The binder covers a surface of the DUF2794 domain-containing protein from Rhodobacter capsulatus made up of a helix, a neighbouring strand and the loops around them. Leucines and aromatic residues form a greasy patch there, with charged side chains nearby. The binder, an 86-residue miniprotein, lays its first helix across this patch and pairs its first strand with the target's strand.

Target sequence: MTLQPPTPFPGPAPAPAQVTFDRRELGAILAVYGRMVAMAEARDYALSFGREAAVFAILRRTMESPLYRLEKRPALRNRQGIYALIGAEGQVLKRGHELAPLLRVIERKLIRAVE

Starting binder sequence: DDLIELMLDIVLFLMQLAIEYARERIDDPRDYEFIIKFRFEDGEWKAILEIRNLDTGEVEEAEINIDKLEELLEEYDGDFGFPVFQ

Computed backbone of the complex, before any changes:
Amino acid sequence: MTLQPPTPFPGPAPAPAQVTFDRRELGAILAVYGRMVAMAEARDYALSFGREAAVFAILRRTMESPLYRLEKRPALRNRQGIYALIGAEGQVLKRGHELAPLLRVIERKLIRAVE
Amino acid sequence: DDLIELMLDIVLFLMQLAIEYARERIDDPRDYEFIIKFRFEDGEWKAILEIRNLDTGEVEEAEINIDKLEELLEEYDGDFGFPVFQ
């Protein structure tokens, strides 16, 4: 008798149906966010995860539009890159395949705000 | 560093709760978007879970008691994470 596999492939990933940030991505984002909070440049955040994208929004104050949105879209992996950094006016500040360069944009602006 | 790890564990846990909440009420969670909002108001952290139906646009909201969640997370050894993202 042969073992009967499940009809859909058994994935080891407990991935939700929605796009999410993994632990390493969230850790990197939260480190930058925490520095912004410590410098009184941000206060709140919102995290969304949907079918096509996950978004981490950094806010200065409750009820205000976000200062930054960090967006992950896996479908763009073979194009401009899965990550985008979007500014307060909806403009794309940087896009790419790696999260760290986008976070550095925030960090550089944060350093200049202190000076 | 310990604060960043605590916040990370809270976010991962809330993502798990959102998925489970939707699964209990919804046959197919792929039709939904989840939004977790954190606010610091009047000396307290508040968390709101919004569940948006992508087909209808309807939004349900649930308030998550962050104080209770912090107690639960403090009872976990730092060596045990929630199995939301393996």

Nothing here is measured experimentally: structures and effects on binding alike are computed predictions. Mutations always refer to the binder, and each variant is compared with the parent sequence, the best design up to that point.

## Variant 1: L54F

What does L54F do in a binder loop?

Prediction: It makes no appreciable difference in silico, and the parent sequence stays. Binder Leu54 only grazes target Arg51, and phenylalanine just brushes target Gly50 and Arg51. The larger ring apparently finds little to rest against.

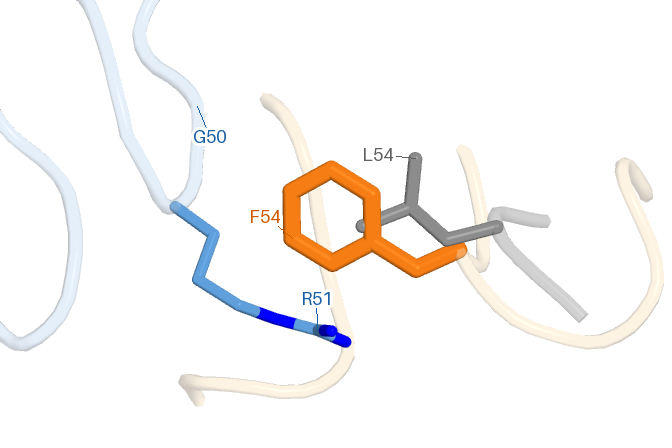
L54F beside target Gly50 and Arg51, with the old side chain in gray, the new one in orange and target residues in blue. Throughout, dashed lines are the polar contacts of just the one model drawn; the description keeps to bonds found in a majority of the models.

## Variant 2: R39Y

How does R39Y, in the binder's first strand, affect the complex?

Prediction: It gives a predicted gain and is carried forward. Binder Arg39 makes only glancing contact with target Asp44 and Thr62, whereas tyrosine settles against Asp44. A flat ring may cover this spot better than a flexible arginine, even though the arginine's charge complements the aspartate.

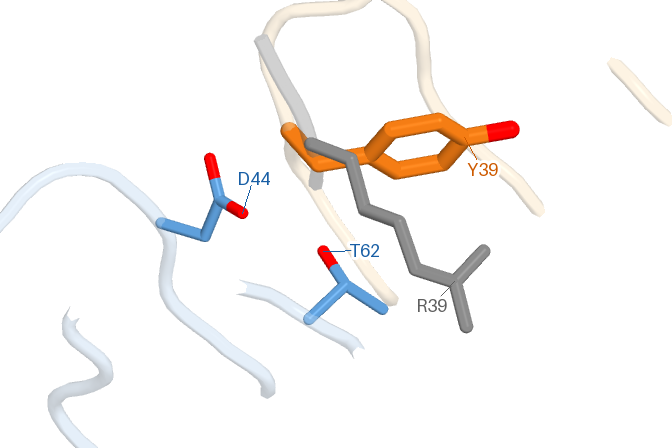
R39Y with target Asp44 and Thr62.

## Variant 3: M15Y

What follows from M15Y in the binder's first helix?

Prediction: The variant ties with the parent sequence and is set aside. Binder Met15 lies against target Thr20, Leu47 and Phe49, and tyrosine keeps only Thr20 and Phe49. The binder shifts, its Met7 losing target Tyr45 and its Ile36 losing target Phe49. The ring seems to be accommodated without benefit.

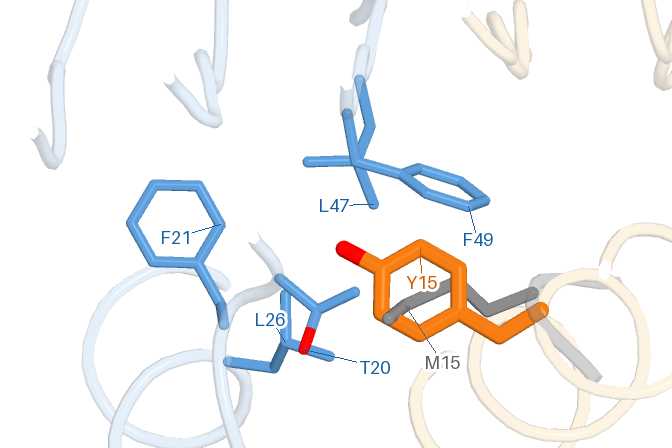
M15Y among target Thr20, Phe21, Leu26, Leu47 and Phe49.

## Variant 4: F34Y

What happens when F34Y adds a hydroxyl to a ring in the first strand?

Prediction: This variant outperforms in silico and becomes the parent sequence. Like phenylalanine, binder Tyr34 rests on target Gln18 and Phe49 and pairs with the Phe49 backbone. The pose moves: binder Val11 reaches target Leu30, binder Met7 leaves target Tyr45, and binder Tyr32 loses its backbone hydrogen bond to target Gln18. A hydroxyl may suit the polar glutamine nearby, but these contacts do not clearly explain the gain.

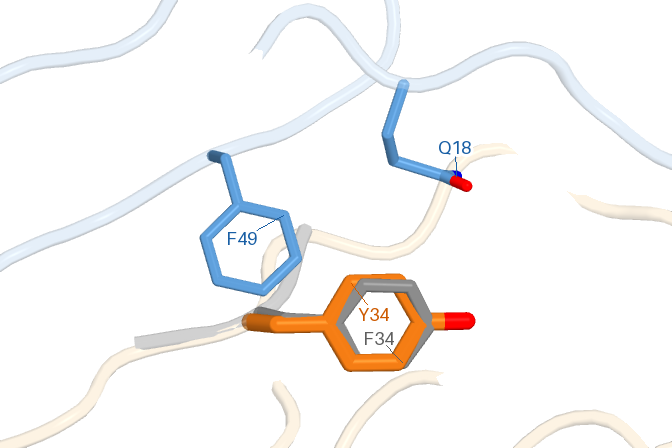
F34Y next to target Gln18 and Phe49.

## Variant 5: L8A

How does the first helix respond to L8A?

Prediction: The mutation is predicted to destabilize the complex, so leucine stays. Binder Leu8 nestles against target Arg23, Leu26 and Leu30, while alanine only skims that helix. As the binder moves, its Ile4 gains target Gly27, but its Met7 loses target Tyr33 and its Val11 loses target Leu30 and Tyr45. Leucine's bulk probably helps seat the whole helix.

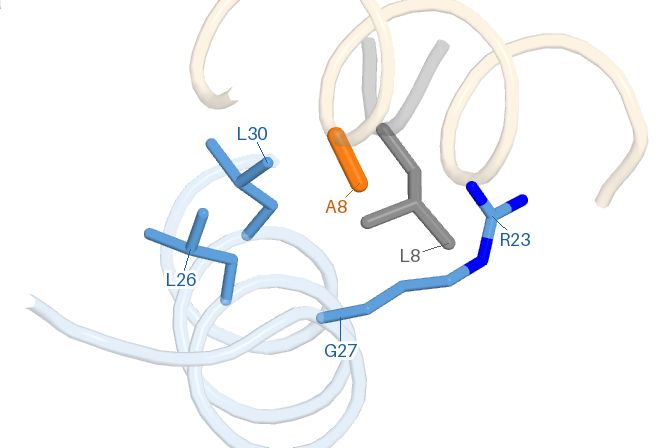
L8A facing target Arg23, Leu26, Gly27 and Leu30.

## Variant 6: L12F/K37I/W45Q

What comes of L12F/K37I/W45Q, in the first helix, first strand and second strand respectively?

Prediction: Together they bring a predicted gain, and all three are kept. Binder Phe12 spreads over target Asp22, Arg23 and Leu26, where leucine engaged only Arg23. Binder Ile37, like lysine, hardly reaches the target, and binder Gln45 gives up tryptophan's contact with target Arg43.

Elsewhere, binder Glu5 forms a salt bridge with target Arg23 and binder Ile19 meets target Gln18, while binder Val11 loosens from target Leu26, Leu30 and Tyr45. The broader phenylalanine contact is a plausible contributor, but no mutation is tested alone.

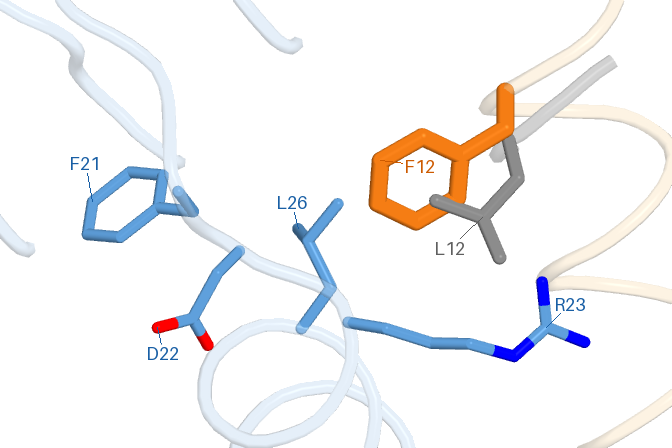
L12F with target Phe21, Asp22, Arg23 and Leu26.

## Variant 7: M15F

What does M15F, a ring without a hydroxyl, do in the first helix?

Prediction: Computed binding is about level, and methionine remains. Binder Phe15 keeps target Thr20 and Phe49 and exchanges Leu47 for Pro16. In the shifted pose, contacts form with target Gly50 and Arg51, but binder Ile19 and Tyr34 stop packing against target Phe49. These exchanges may cancel.

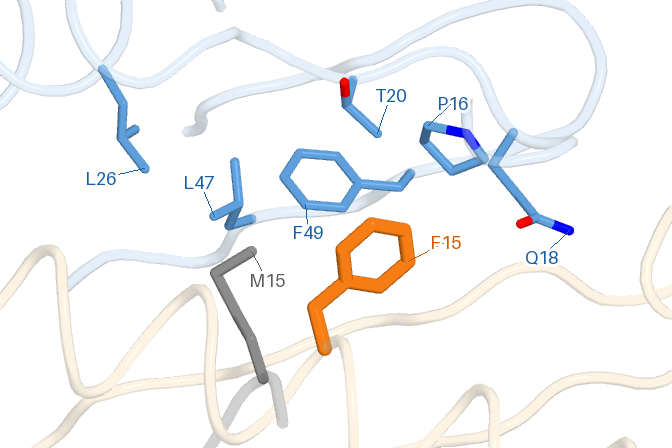
M15F among target Pro16, Gln18, Thr20, Leu26, Leu47 and Phe49.

## Variant 8: L3W/V11I

How does the design fare when L3W/V11I enlarges two side chains of the first helix?

Prediction: The pair is predicted to stabilize the complex and enters the parent sequence. Binder Leu3 has no lasting target contact, but Trp3 lies on target Leu30 and Gly34, where the absent glycine side chain may leave room for a ring. Binder Ile11 presses on target Leu47, which valine only brushed.

The pose adjusts, restoring the bond from binder Tyr32 to target Gln18, while binder Met7, Met15 and Ile19 lose packing with target Leu30, Leu47 and Gln18 respectively. Added hydrophobic coverage probably helps, though either mutation could be responsible.

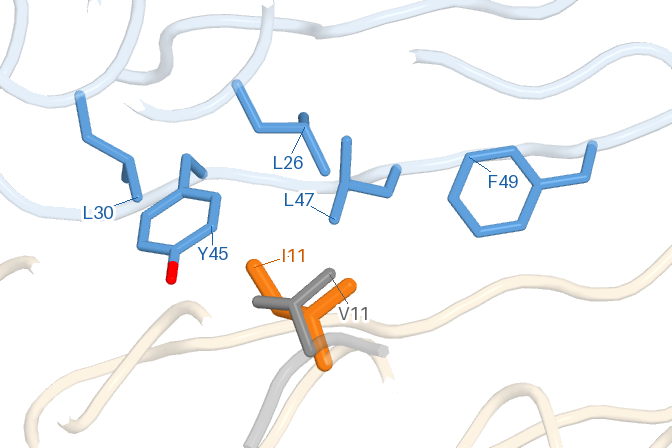
V11I near target Leu26, Leu30, Tyr45, Leu47 and Phe49, with the old binder laid onto the new pose.

## Variant 9: M7H

What if M7H puts a polar ring in the first helix?

Prediction: No real change is expected, and the mutation is not kept. Binder Met7 only lightly touches target Leu30 and Tyr45, while histidine packs against that tyrosine and hydrogen bonds to it. The new bond may merely repay the cost of taking polar groups out of water.

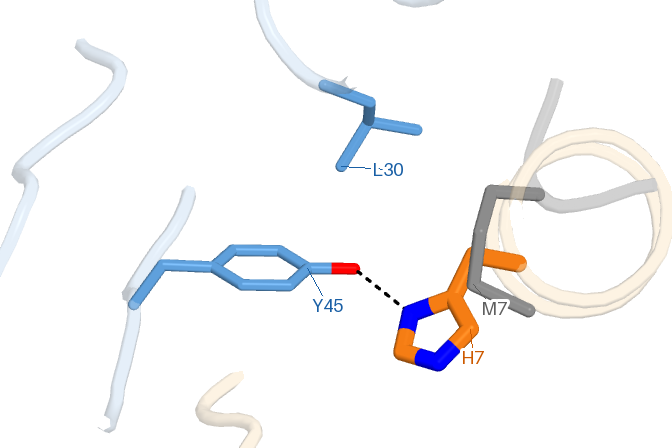
M7H beside target Leu30 and Tyr45.

## Variant 10: L17A

What is the effect of trimming a first-helix side chain with L17A?

Prediction: The result is neutral in silico, and leucine is retained. Binder Leu17 has no consistent target contact, and alanine only grazes target Leu3, Gln4 and Pro6. Other contacts reshuffle, with binder Ile11 moving from target Leu47 to Tyr45. Position 17 appears peripheral.

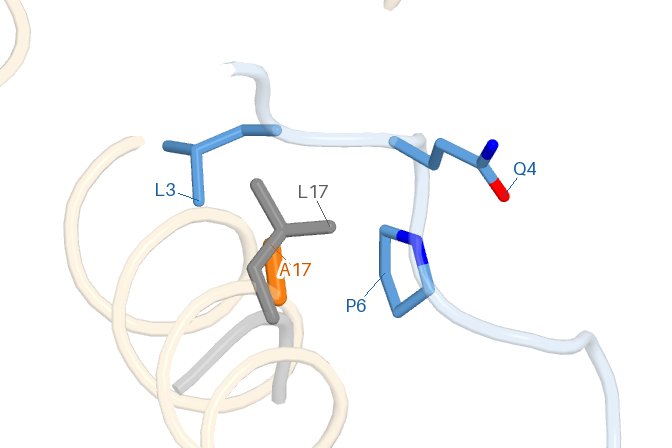
L17A with target Leu3, Gln4 and Pro6.

## Variant 11: I36W

How does I36W play out in the first strand?

Prediction: It causes a large predicted loss and is dropped. Binder residue 36 keeps its backbone hydrogen bond with target Leu47, but the pose changes. Binder Ile35 comes off target Ser48 and binder Phe40 off target Arg43, although binder Arg30 gains target Ala17 and binder Glu33 bonds to Ser48. Tryptophan may be too bulky to fit without disturbing the rest of the strand.

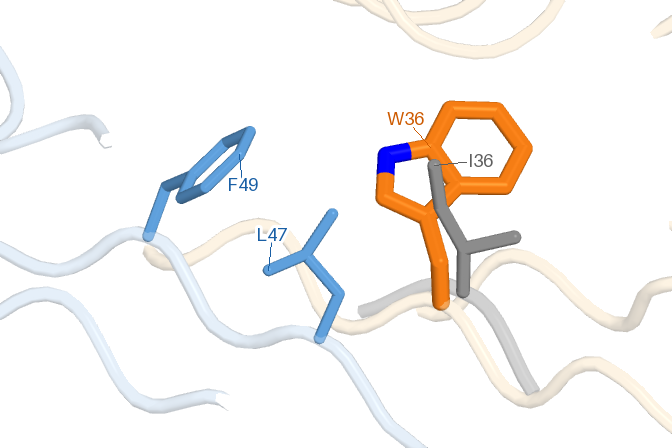
I36W against target Leu47 and Phe49.

## Variant 12: M7H/D9N

What do the first-helix mutations M7H/D9N do together?

Prediction: They leave modelled binding much as it is, and neither is adopted. Binder His7 again bonds to target Tyr45. Binder Asp9's salt bridge with target Arg23 becomes a hydrogen bond from asparagine. A neutral polar partner seems acceptable there, at least alongside histidine.

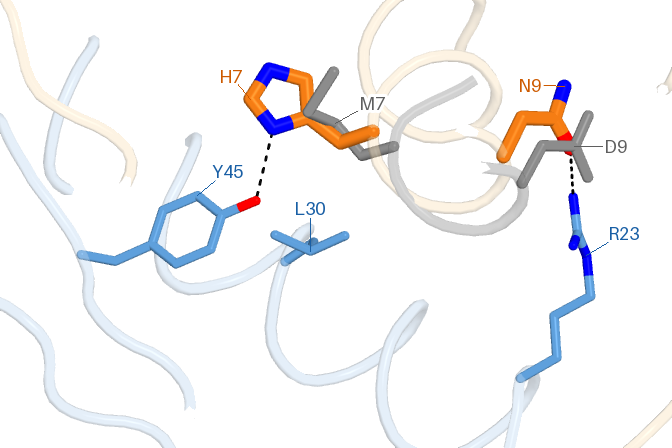
M7H/D9N with target Arg23, Leu30 and Tyr45.

## Variant 13: I19V

What does removing a methyl group by I19V do in the first helix?

Prediction: The variant is on a par with the parent sequence, which stands. Both isoleucine and valine at binder position 19 rest on target Pro16, suggesting that the smaller branched side chain suffices.

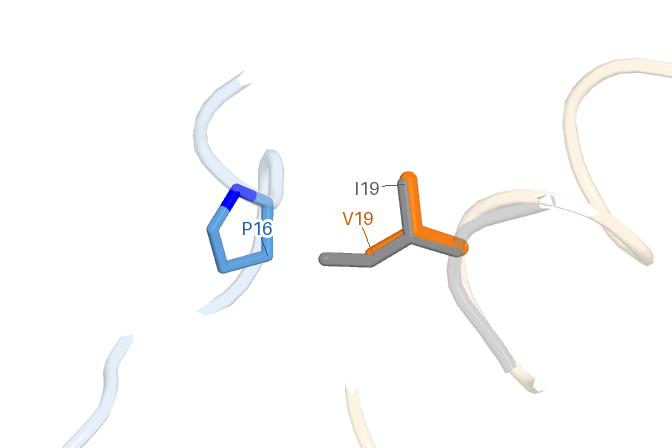
I19V next to target Pro16.

## Variant 14: E33W

What happens when E33W swaps a charge for a ring in the first strand?

Prediction: The variant underperforms in silico and is discarded. Binder Glu33 scarcely reaches target Ser48, Phe49 and Gly50, while tryptophan packs against them all. The added contact does not explain the loss. One possibility is that glutamate's charge suits the neighbourhood of target Arg51.

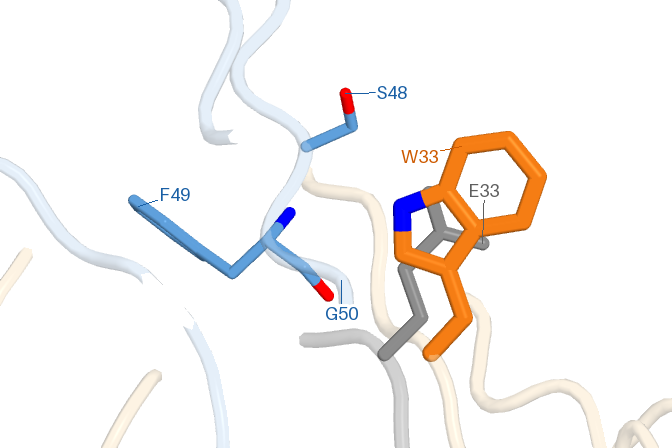
E33W alongside target Ser48, Phe49 and Gly50.

## Variant 15: M7H/D9N/F40W

How does M7H/D9N/F40W, spanning the first helix and first strand, compare?

Prediction: Neither gain nor loss is predicted, and the parent sequence is unchanged. Binder His7 and Asn9 again hydrogen bond to target Tyr45 and Arg23. Binder Trp40 reproduces phenylalanine's packing on target Arg43 and its backbone bond to target Asp44, so the larger ring seems to add little. Meanwhile binder Phe12 loses target Asp22, and binder Met15 loses target Thr20.

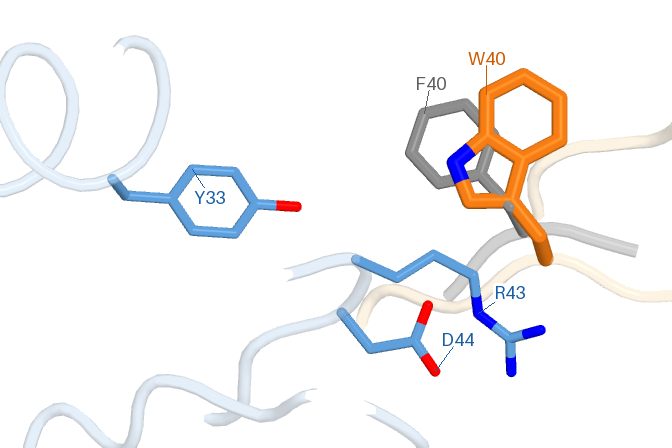
F40W near target Tyr33, Arg43 and Asp44.

## Variant 16: Q16E/I36V

What results from Q16E/I36V, in the first helix and first strand?

Prediction: This is a predicted loss, and both mutations are left behind. Binder Gln16 grazes target Ala13, while glutamate has no stable contact. Binder Val36 preserves the backbone bond to target Leu47, and binder Arg30 gains target Ala17. Valine may underfill the space isoleucine occupies, but the new charge could also be responsible.

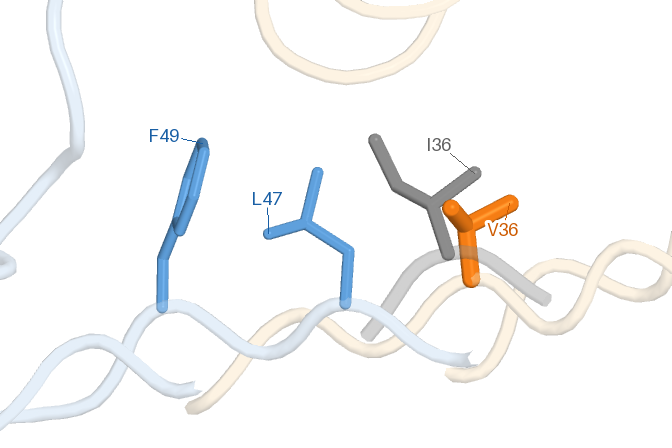
I36V with target Leu47 and Phe49.

## Variant 17: M15Y/I26G

Where does M15Y/I26G, a helix and a loop mutation, leave the design?

Prediction: It stays roughly level in silico, so neither mutation is carried on. Binder Tyr15 keeps methionine's contacts with target Thr20 and Phe49 and adds a hydrogen bond to target Gln18. Binder position 26 has no persistent target contact with either residue. Binder Arg30 gains target Ala15 and Pro16, and binder Leu54 gains target Arg51, without evident net benefit.

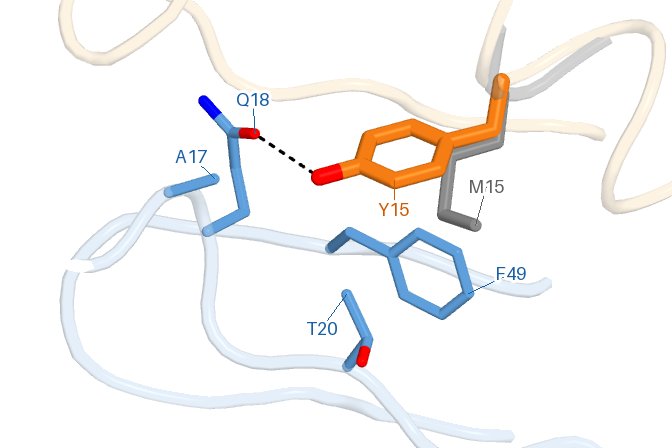
M15Y among target Ala17, Gln18, Thr20 and Phe49.

## Variant 18: I36F/F38L/F80Y

What is expected of I36F/F38L/F80Y, two mutations in the first strand and one in a loop?

Prediction: The combination is predicted to destabilize the complex severely and is rejected. Binder Phe36 keeps the backbone bond to target Leu47 and adds packing on Leu47 and Phe49. Binder Leu38 retains phenylalanine's backbone bond and packing with target Tyr45, and binder position 80 stays out of steady contact. A few contacts also form elsewhere, so lost contacts do not account for the result. Crowding at 36 or removal of the ring at 38 might.

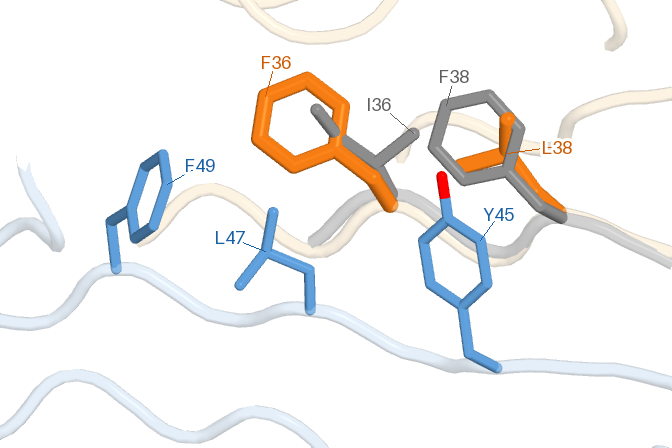
I36F/F38L facing target Tyr45, Leu47 and Phe49.

## Variant 19: Q45Y

What does Q45Y do in the binder's second strand?

Prediction: It underperforms the parent sequence in silico, and glutamine stays. Binder Gln45 only brushes target Tyr45. The new tyrosine hydrogen bonds to target Tyr33, and binder Met7 gains target Leu30. These additions leave the loss unexplained.

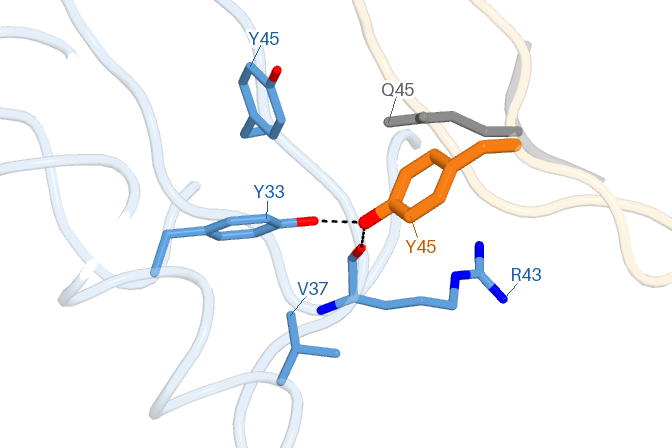
Binder mutation Q45Y with target Tyr33, Val37, Arg43 and Tyr45.

## The resulting design

The best design is variant 8, which carries L3W/V11I/L12F/F34Y/K37I/R39Y/W45Q. It far outperforms the starting binder in silico, and its interface is predicted with confidence.

Final binder sequence: DDWIELMLDIIFFLMQLAIEYARERIDDPRDYEYIIIFYFEDGEQKAILEIRNLDTGEVEEAEINIDKLEELLEEYDGDFGFPVFQ

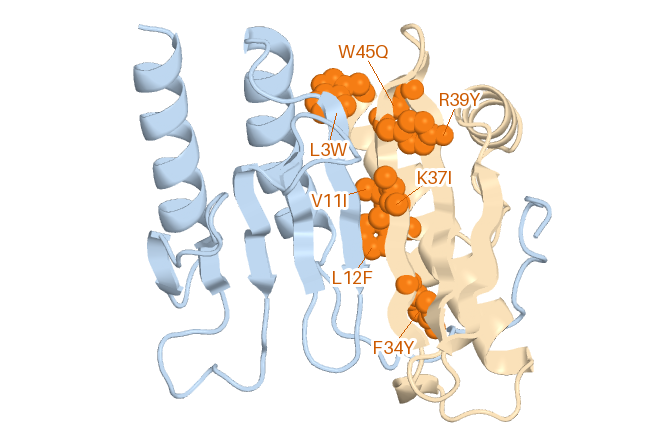
The whole final complex, with the target in pale blue, the binder in pale orange and side chains that differ from the start as orange spheres.

## What does this target want from a binder?

Along the binder's first helix, the predictions favor substantial hydrophobic side chains. Trp3, Ile4, Leu8 and Phe12 cover the target helix, and Ile11 reaches target Leu47. Leu8 has direct support, whereas Trp3, Ile11 and Phe12 are supported only in combinations. Binder Glu5 and Asp9 pair with target Arg23, although asparagine at 9 is tolerated alongside His7. Position 15 accepts methionine, phenylalanine or tyrosine, and position 19 isoleucine or valine.

Along the binder's first strand, they favor backbone pairing from positions 34, 36 and 38 to target Phe49, Leu47 and Tyr45. The preferred side chains are tyrosine at 34 beside target Gln18, isoleucine at 36 and tyrosine at 39 against target Asp44. Binder rings at 38 and 40 lie on target Tyr45 and Arg43, and binder Asp31 meets target Arg51.

The predictions argue against alanine at binder position 8, tryptophan at 33 and tyrosine at 45, and most strongly against a bulky ring at 36. Every variant that replaces Ile36 shows a predicted loss, though only tryptophan is tested alone. Extra packing or a new hydrogen bond often brings no computed benefit on this surface, so fit appears to matter more than added contact.